# A nanobody against ethanolamine utilization protein EutQ

EutQ target: MTGVTVTKPSYSAAEDRDFGPAKIEHRTAGTALSKLGTYFMVFQEDFYSDPWQLQYEESIFVIKGQLRIREGDKVTVGDPGDLVVLPKGVIVEYGGDIGTEVVLSITPVNWRDEI

Starting nanobody (VHH), numbered sequentially along the chain: QVQLVESGGGLVQAGGSLRLSCAASRRTLSTYVVAWFRQAPGKEREFVAKIIWLIGMATYGDSVKGRFTISRDKGKNTVYLQMDSLKPEDTAVYYCAAREPGYGKDDEEYYIYWGQGTQVTVSS

Folding the sequences together gives this model.
């Protein structure tokens, strides 16, 4: 049985996890999606994550605040309404103003199984 | 759950060298940041070095920069700490630890998996 479903924001702090300066929630966990993963992030501190080499393709829509993606010396800024696109293989650090909220999607969501 | 086992500790004279190994089992280290910490008697555990496994990027604490080298062997799922020009102040229990990628902080509370440690003693 398949169909359109809705996932709701979690109210449990124990289900959120940290990713660098942000809390991140896997909003499609437990759904029927097998390839696409969608996550919400809220930035809570003012620093950059570790450099991370993407093992997947990623898009990030900025809901509010300001997202900053750093590649070495280059910083790409996302303002509300922007879509930031990150190809597989780029090495980036994630940052943003405290209170910045984004929704991001990656494919494949099971990238850990493939590396 | 990654299991980490350190080896290679021992007694060495000042000015000497030693190579520590941190062998991981049960899961590959491919998505982890792996670090060495050390704790001398009566002192807090301190960061020594880390390697971001996937990209091979290494970072060192100020007290060991230029003397220690962290590296990895993907085929053996192992991280090494080459310690050269050893000083009595390097005497400590050395711990291998791993944390999830993406963080930007290396305080010990961010490290999830820990080995049991290996003693390094540097005599004068």
């Amino acid at each position: 049985m398949t169909g359109v479903t809705v996932t709701k924001p979690s109210y449990s702090a124990a289900e959120d996890r940290d990713f660098g300066p942000a809390k991140i929630e896997h909003r499609t966990a437990g759904t029927a999606l097998s390839k696409l993963g969608t996550y919400f992030m809220v930035f809570q501190e003012d620093f950059y994550s570790d450099p991370w080499q993407l093992q997947y393709e990623e898009s990030i829509f900025v809901i509010k605040g300001q997202l900053r993606i750093r590649e070495g010396d280059k910083v790409t800024v996302g303002d509300p309404g922007d879509l930031v696109v990150l190809p597989k293989g780029v090495i980036v650090e994630y940052g943003g103003d405290i209170g910045t909220e984004v929704v991001l999607s990656i494919t494949p969501v099971n990238w850990r199984d493939e590396i | 759950q990654v299991q980490l086992v350190e080896s290679g500790g021992g007694l060495v004279q000042a000015g000497g060298s030693l190579r520590l190994s941190c062998a991981a089992s049960r899961r590959t280290l491919s998505t982890y940041v792996v670090a060495w910490f050390r704790q001398a008697p009566g002192k807090e555990r301190e960061f020594v070095a880390k390697i971001i496994w996937l990209i091979g990027m290494a970072t060192y604490g100020d007290s060991v920069k230029g003397r220690f080298t962290i590296s990895r062997d993907k085929g053996k799922n192992t991280v090494y700490l080459q310690m050269d020009s050893l000083k009595p102040e390097d005497t400590a229990v050395y711990y291998c630890a791993a944390r999830e990628p993406g963080y930007g902080k290396d305080d010990e509370e961010y490290y999830i998996y820990w080995g049991q440690g290996t003693q390094v003693t540097v005599s004068s």

All structures and effects on binding described here were predicted computationally, and none has been tested by experiment.

## CDR2 and CDR3 around target Asp50 and Pro51

The first variant, K50I+G102T+K105G, ranked far worse than the starting design. In that parent, binder Lys50 formed a salt bridge with target Asp50, and binder Gly102 hydrogen-bonded to the same aspartate through its backbone. Binder Lys105 paired with target Glu45 and lay against Phe47. The variant could not be placed reliably on EutQ. Removing two positive charges and crowding a close backbone approach could both have hurt, but their effects could not be separated.

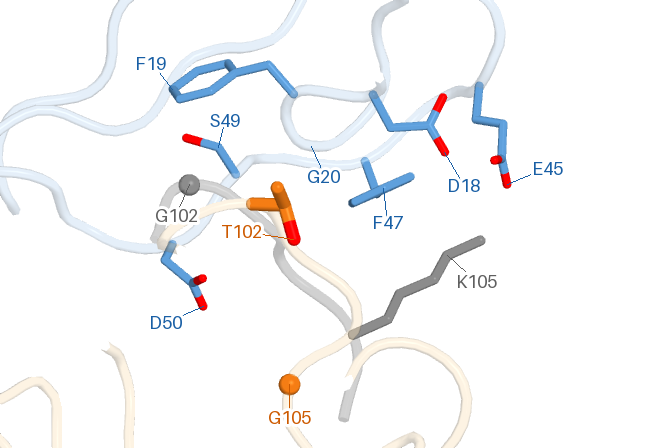
G102T and K105G, laid onto the parent's pose near target Glu45, Phe47 and Asp50, with old side chains gray, new ones orange and target residues blue. Dashes in these pictures mark polar contacts in a single prediction; the text goes by what most predictions agree on, which may be fewer bonds.

A58T left the ranking about the same and was not kept. Neither alanine nor threonine at this CDR2 position made a consistent contact with EutQ, so the added hydroxyl and methyl groups apparently had little to act on.

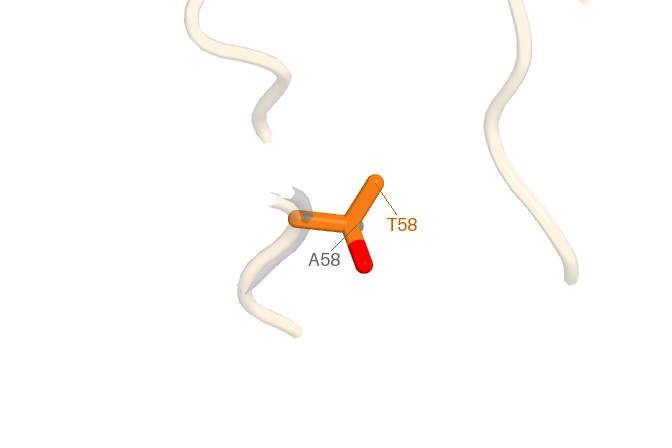
A58T, with no target residue close enough to be drawn.

Predicted affinity was lower for M57S+Y103N+G104F. Serine gave up the packing of binder Met57 on target Pro51, and Asn103 only grazed the target where tyrosine had rested on Asp18 and made a backbone hydrogen bond to Asp50. Phe104 did reach target Phe47, and gains elsewhere included a salt bridge from binder Glu100 to target Arg112. However, binder Gly102 lost its bond to the Asp50 backbone. The losses seemed to outweigh the gains, though no single substitution could be blamed.

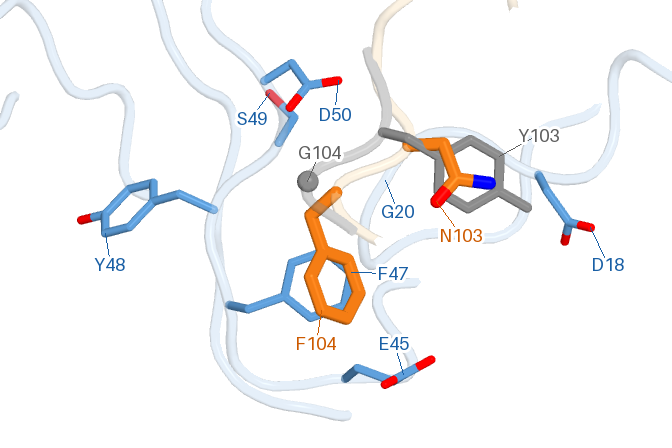
Y103N and G104F beside target Asp18, Gly20, Phe47 and Asp50.

I52V also ranked worse, leaving the starting design as the parent. Binder Ile52 had packed against the ring of target Pro51, which valine, one carbon smaller, hardly reached. In CDR3, Gly102 again lost its bond to the target Asp50 backbone, and Tyr103 came away from target Asp18. This suggested that a snug fit in CDR2 helped seat the neighboring loop.

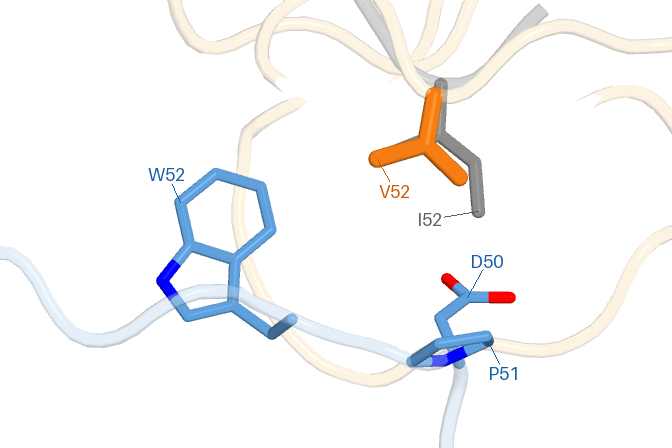
I52V next to target Asp50, Pro51 and Trp52.

## Target Trp52 and the CDR1 edge

T28N+M57I+P101I ranked better and became the parent. In CDR3, Pro101 had contacted target Trp52, whereas Ile101 covered both Trp52 and Asp50. Binder Ile57 preserved the contact with target Pro51, and Asn28 brushed target Ile115. Nearby, binder Ser30 replaced Thr31 against Ile115, while binder Ile55 traded target Ile91 for Pro51. Fuller nonpolar packing around the target's proline and tryptophan was a plausible explanation, but the credit belonged to the three substitutions together.

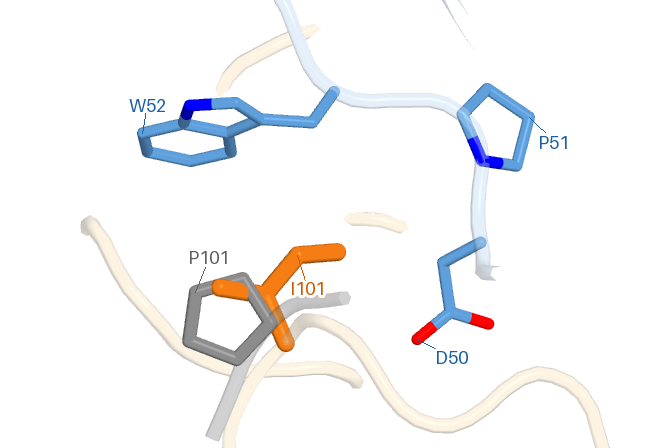
P101I alongside target Asp50, Pro51 and Trp52.

With N28S, predicted affinity was essentially unchanged, and the parent retained Asn28. The shorter serine lost the glancing contact with target Ile115, implying that this edge of CDR1 contributed little at that stage.

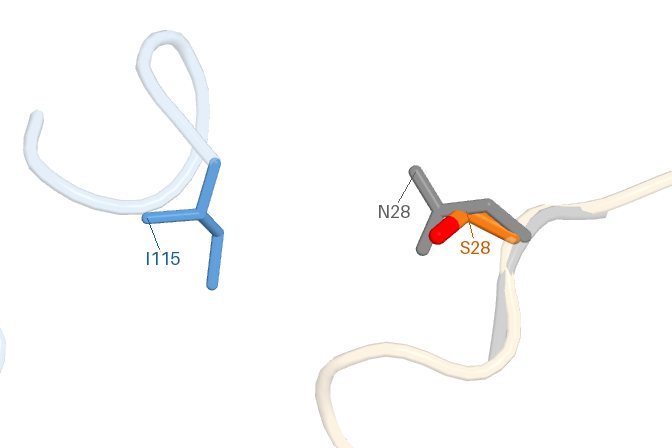
N28S near target Ile115.

## CDR3 along the target's Glu45 to Trp52 stretch

Y103F ranked level with the parent and was not carried forward. Phenylalanine kept the backbone hydrogen bond to target Asp50, as expected for an interaction that does not use the side chain, but it no longer leaned on target Asp18. Neither that packing nor the tyrosine hydroxyl appeared to be worth much.

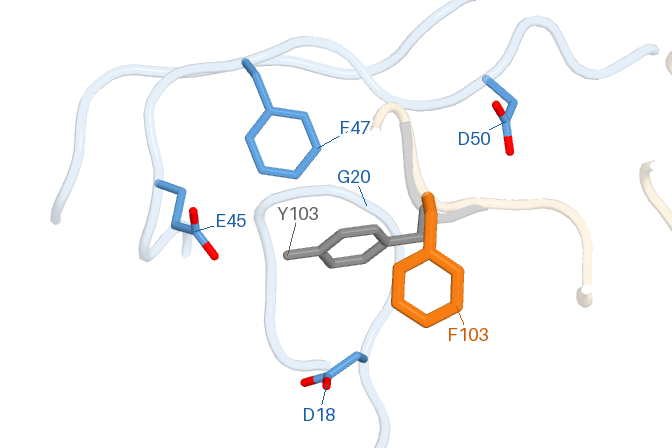
Y103F among target Asp18, Gly20, Glu45, Phe47 and Asp50.

G104N gave higher predicted affinity and was adopted. Glycine had only skimmed the target loop from Phe47 to Asp50, while asparagine settled against Phe47, Ser49 and Asp50. A small amide probably suited this partly polar surface by filling space that glycine left empty. Its neighbors adjusted too: binder Tyr103 gained packing on target Glu45 but lost its backbone bond to Asp50, and binder Gly102 lost a backbone bond to target Gly20.

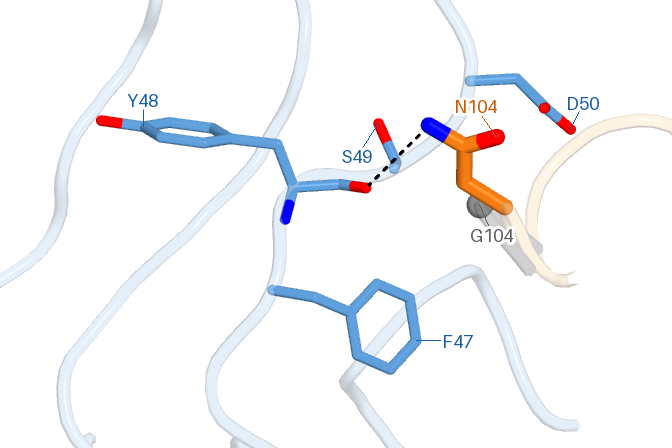
G104N beside target Phe47, Tyr48, Ser49 and Asp50.

Against this new parent, R99K ranked worse. Lysine still formed the salt bridge that binder Arg99 had made with target Asp50, and the only evident loss was the contact between binder Asn104 and target Phe47. The contacts therefore explained the result poorly. Arginine's longer reach and flat guanidinium group may have held the carboxylate in a geometry that lysine could not match.

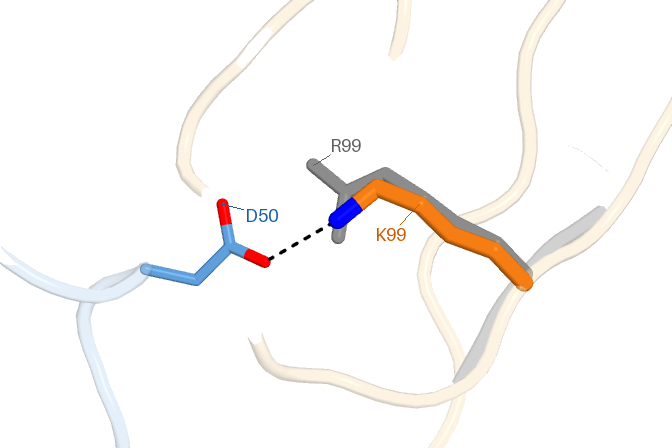
R99K with target Asp50.

I101Q lowered predicted affinity, so isoleucine stayed. Glutamine remained on target Trp52 but no longer packed against Asp50, while binder Tyr103 recovered its backbone bond to Asp50 and lost its packing on target Glu45. A flexible, polar side chain was presumably a poorer partner than a branched hydrocarbon for the surface beside the indole ring.

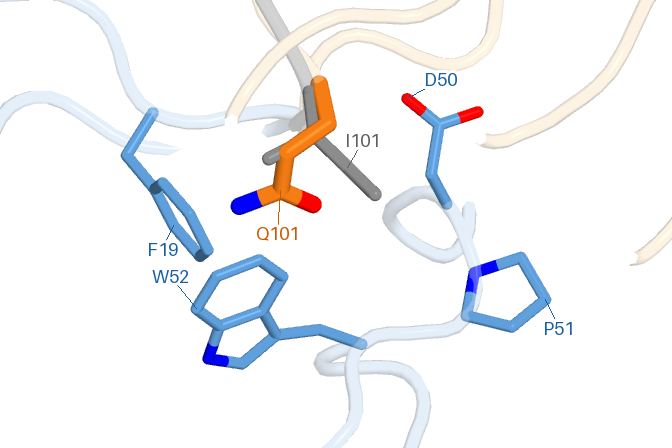
I101Q near target Phe19, Asp50, Pro51 and Trp52.

The Y103T variant ranked better and took over as the parent. Tyrosine had by then been lying against target Gly20, Glu45 and Phe47, with a hydrogen bond to Glu45, whereas threonine made only light contacts. The gain appeared next door, where binder Asn104 left target Phe47 and formed a backbone hydrogen bond to Asp50. Removing the ring may have let CDR3 sit more favorably on the target loop, at the price of contacts that mattered less.

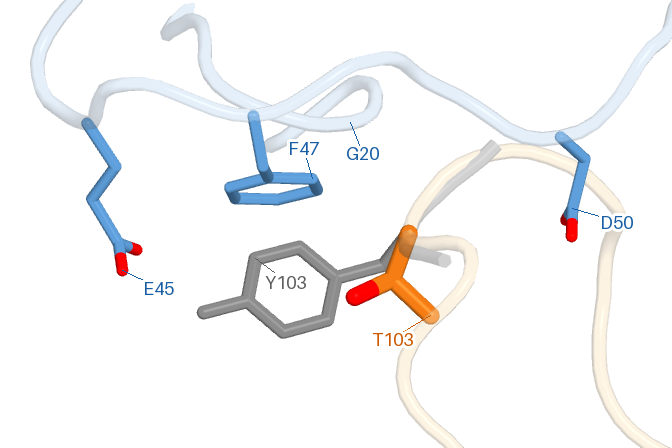
Y103T with target Gly20, Glu45, Phe47 and Asp50.

N104Q ranked worse and was dropped. Binder Asn104 had hydrogen-bonded to the backbone of target Tyr48, packed against Ser49 and Asp50, and bonded to Asp50 through its own backbone. Glutamine still lay along these residues, but its hydrogen bonds went to the target Ser49 backbone and Glu93. Binder Leu54 gained contact with target Gln55, while binder Thr31 and Ile55 lost target Trp52 and Ile91, respectively. The extra methylene seemed to carry the amide past its better partner.

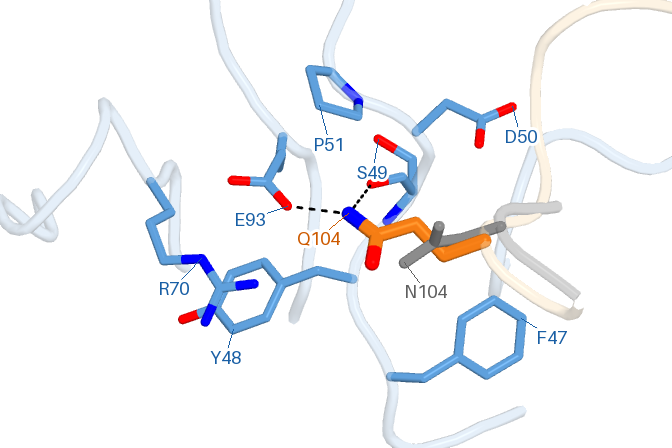
N104Q among target Tyr48, Ser49, Asp50, Arg70 and Glu93.

Predicted affinity fell with R99H, and arginine was again retained. Histidine, shorter and mostly uncharged at neutral pH, scarcely reached target Asp50, and the salt bridge disappeared. A new one between binder Glu100 and target Arg112, along with binder Leu54 packing on target Gln55, did not make up the difference. Taken with the lysine result, this suggested that the position needed arginine's shape as well as its charge.

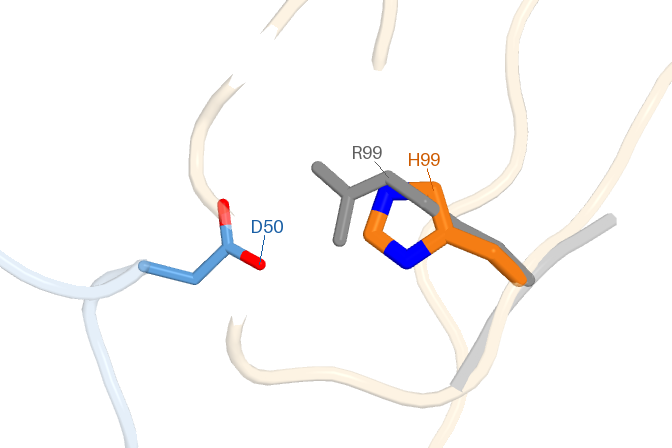
R99H with target Asp50.

## CDR1 and CDR3 across the target's loop and terminal helix

N28T+I101V+E108P made no appreciable difference to the ranking, so the parent stood. Binder Val101 kept both of isoleucine's partners, target Asp50 and Trp52, consistent with a preference for branched nonpolar side chains. Thr28 lost the hydrogen bond that Asn28 made to the target Ile115 backbone in this parent, and binder position 108 had no lasting contact before or after. Binder Leu54 picked up target Gln55 as Thr31 left target Trp52. Small opposing effects could have cancelled.

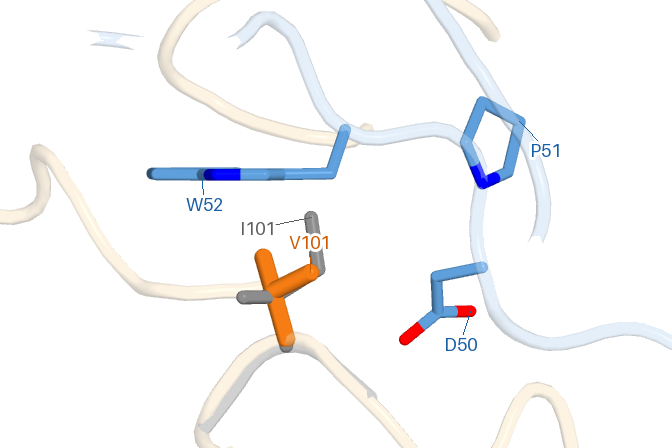
I101V beside target Asp50, Pro51 and Trp52.

T103F ranked worse and was set aside. Phenylalanine pressed against target Gly20 and Phe47, which threonine had merely brushed, and binder Asn104 regained Phe47, although binder Thr31 lost target Trp52. The added packing brought no net benefit. As with tyrosine, an aromatic ring here may have compromised how the rest of the nanobody sat.

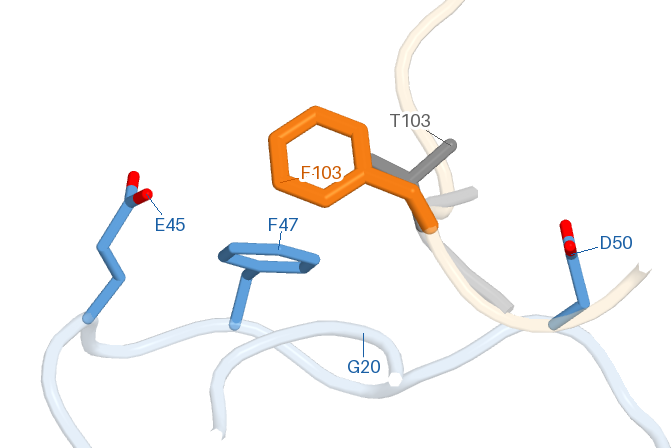
T103F near target Gly20, Glu45, Phe47 and Asp50.

For T31W+G102K+N104F, predicted affinity was far lower, and the variant was discarded. The nanobody shifted on EutQ. Binder Lys102 lost glycine's hydrogen bonds to target Asp50 and ended up loosely beside Arg17 and Asp18. Phe104 bonded to the Asp50 backbone and packed against target Phe19, Asp50 and Trp52, but lacked asparagine's bond to Tyr48. Binder Trp31 lay on target Trp111, Arg112 and Ile115, where threonine had spanned Trp52 and Trp111, and the CDR2 contacts were reshuffled. Together, the three larger side chains probably could not fit the original pose.

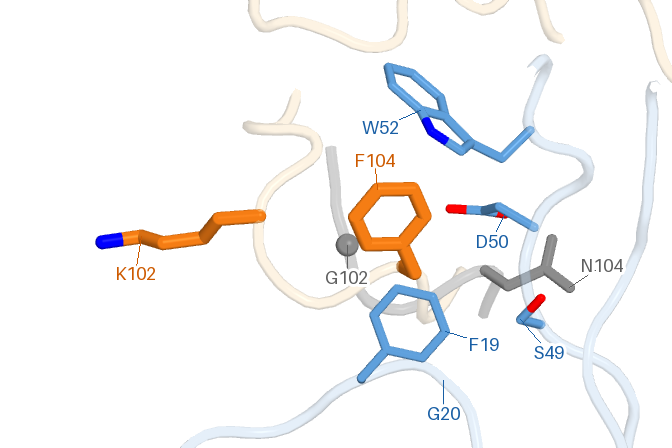
N104F and G102K, with the parent laid onto the new pose, near target Phe19, Gly20, Ser49, Asp50 and Trp52.

## The interface as a whole

The best design carried T28N+M57I+P101I+Y103T+G104N. It ranked far better than the start, and its interface was modeled with confidence.

Final nanobody: QVQLVESGGGLVQAGGSLRLSCAASRRNLSTYVVAWFRQAPGKEREFVAKIIWLIGIATYGDSVKGRFTISRDKGKNTVYLQMDSLKPEDTAVYYCAAREIGTNKDDEEYYIYWGQGTQVTVSS

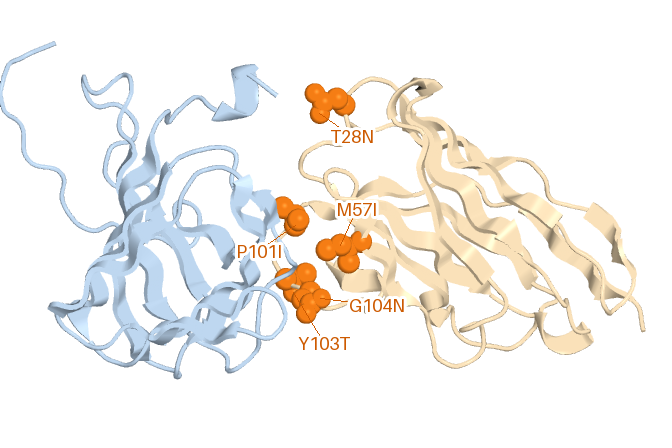
The whole final complex, with EutQ pale blue, the nanobody pale orange and side chains that differ from the start shown as orange spheres.

The predictions favored a binder built around target Asp50, with salt bridges from binder Lys50 and Arg99 and backbone hydrogen bonds from Gly102 and Asn104. Binder Lys105 added a neighboring salt bridge to target Glu45. Single substitutions supported arginine at 99 and asparagine at 104, whereas Lys50, Gly102 and Lys105 were changed only in combinations.

Beside this polar center, the models favored aliphatic side chains: binder Ile52, Ile55 and Ile57 on target Pro51, and binder Leu54 and Ile101 on target Trp52, with valine apparently tolerated at 101. CDR1 added contacts with target Trp52, Trp111 and Ile115, and a small threonine was preferred at binder position 103. The predictions argued against shortening binder Ile52, replacing Arg99, putting glutamine at 101 or 104, or keeping an aromatic ring at 103. They argued most strongly against combinations that replaced Gly102 while also removing the lysines or adding bulk elsewhere in the interface.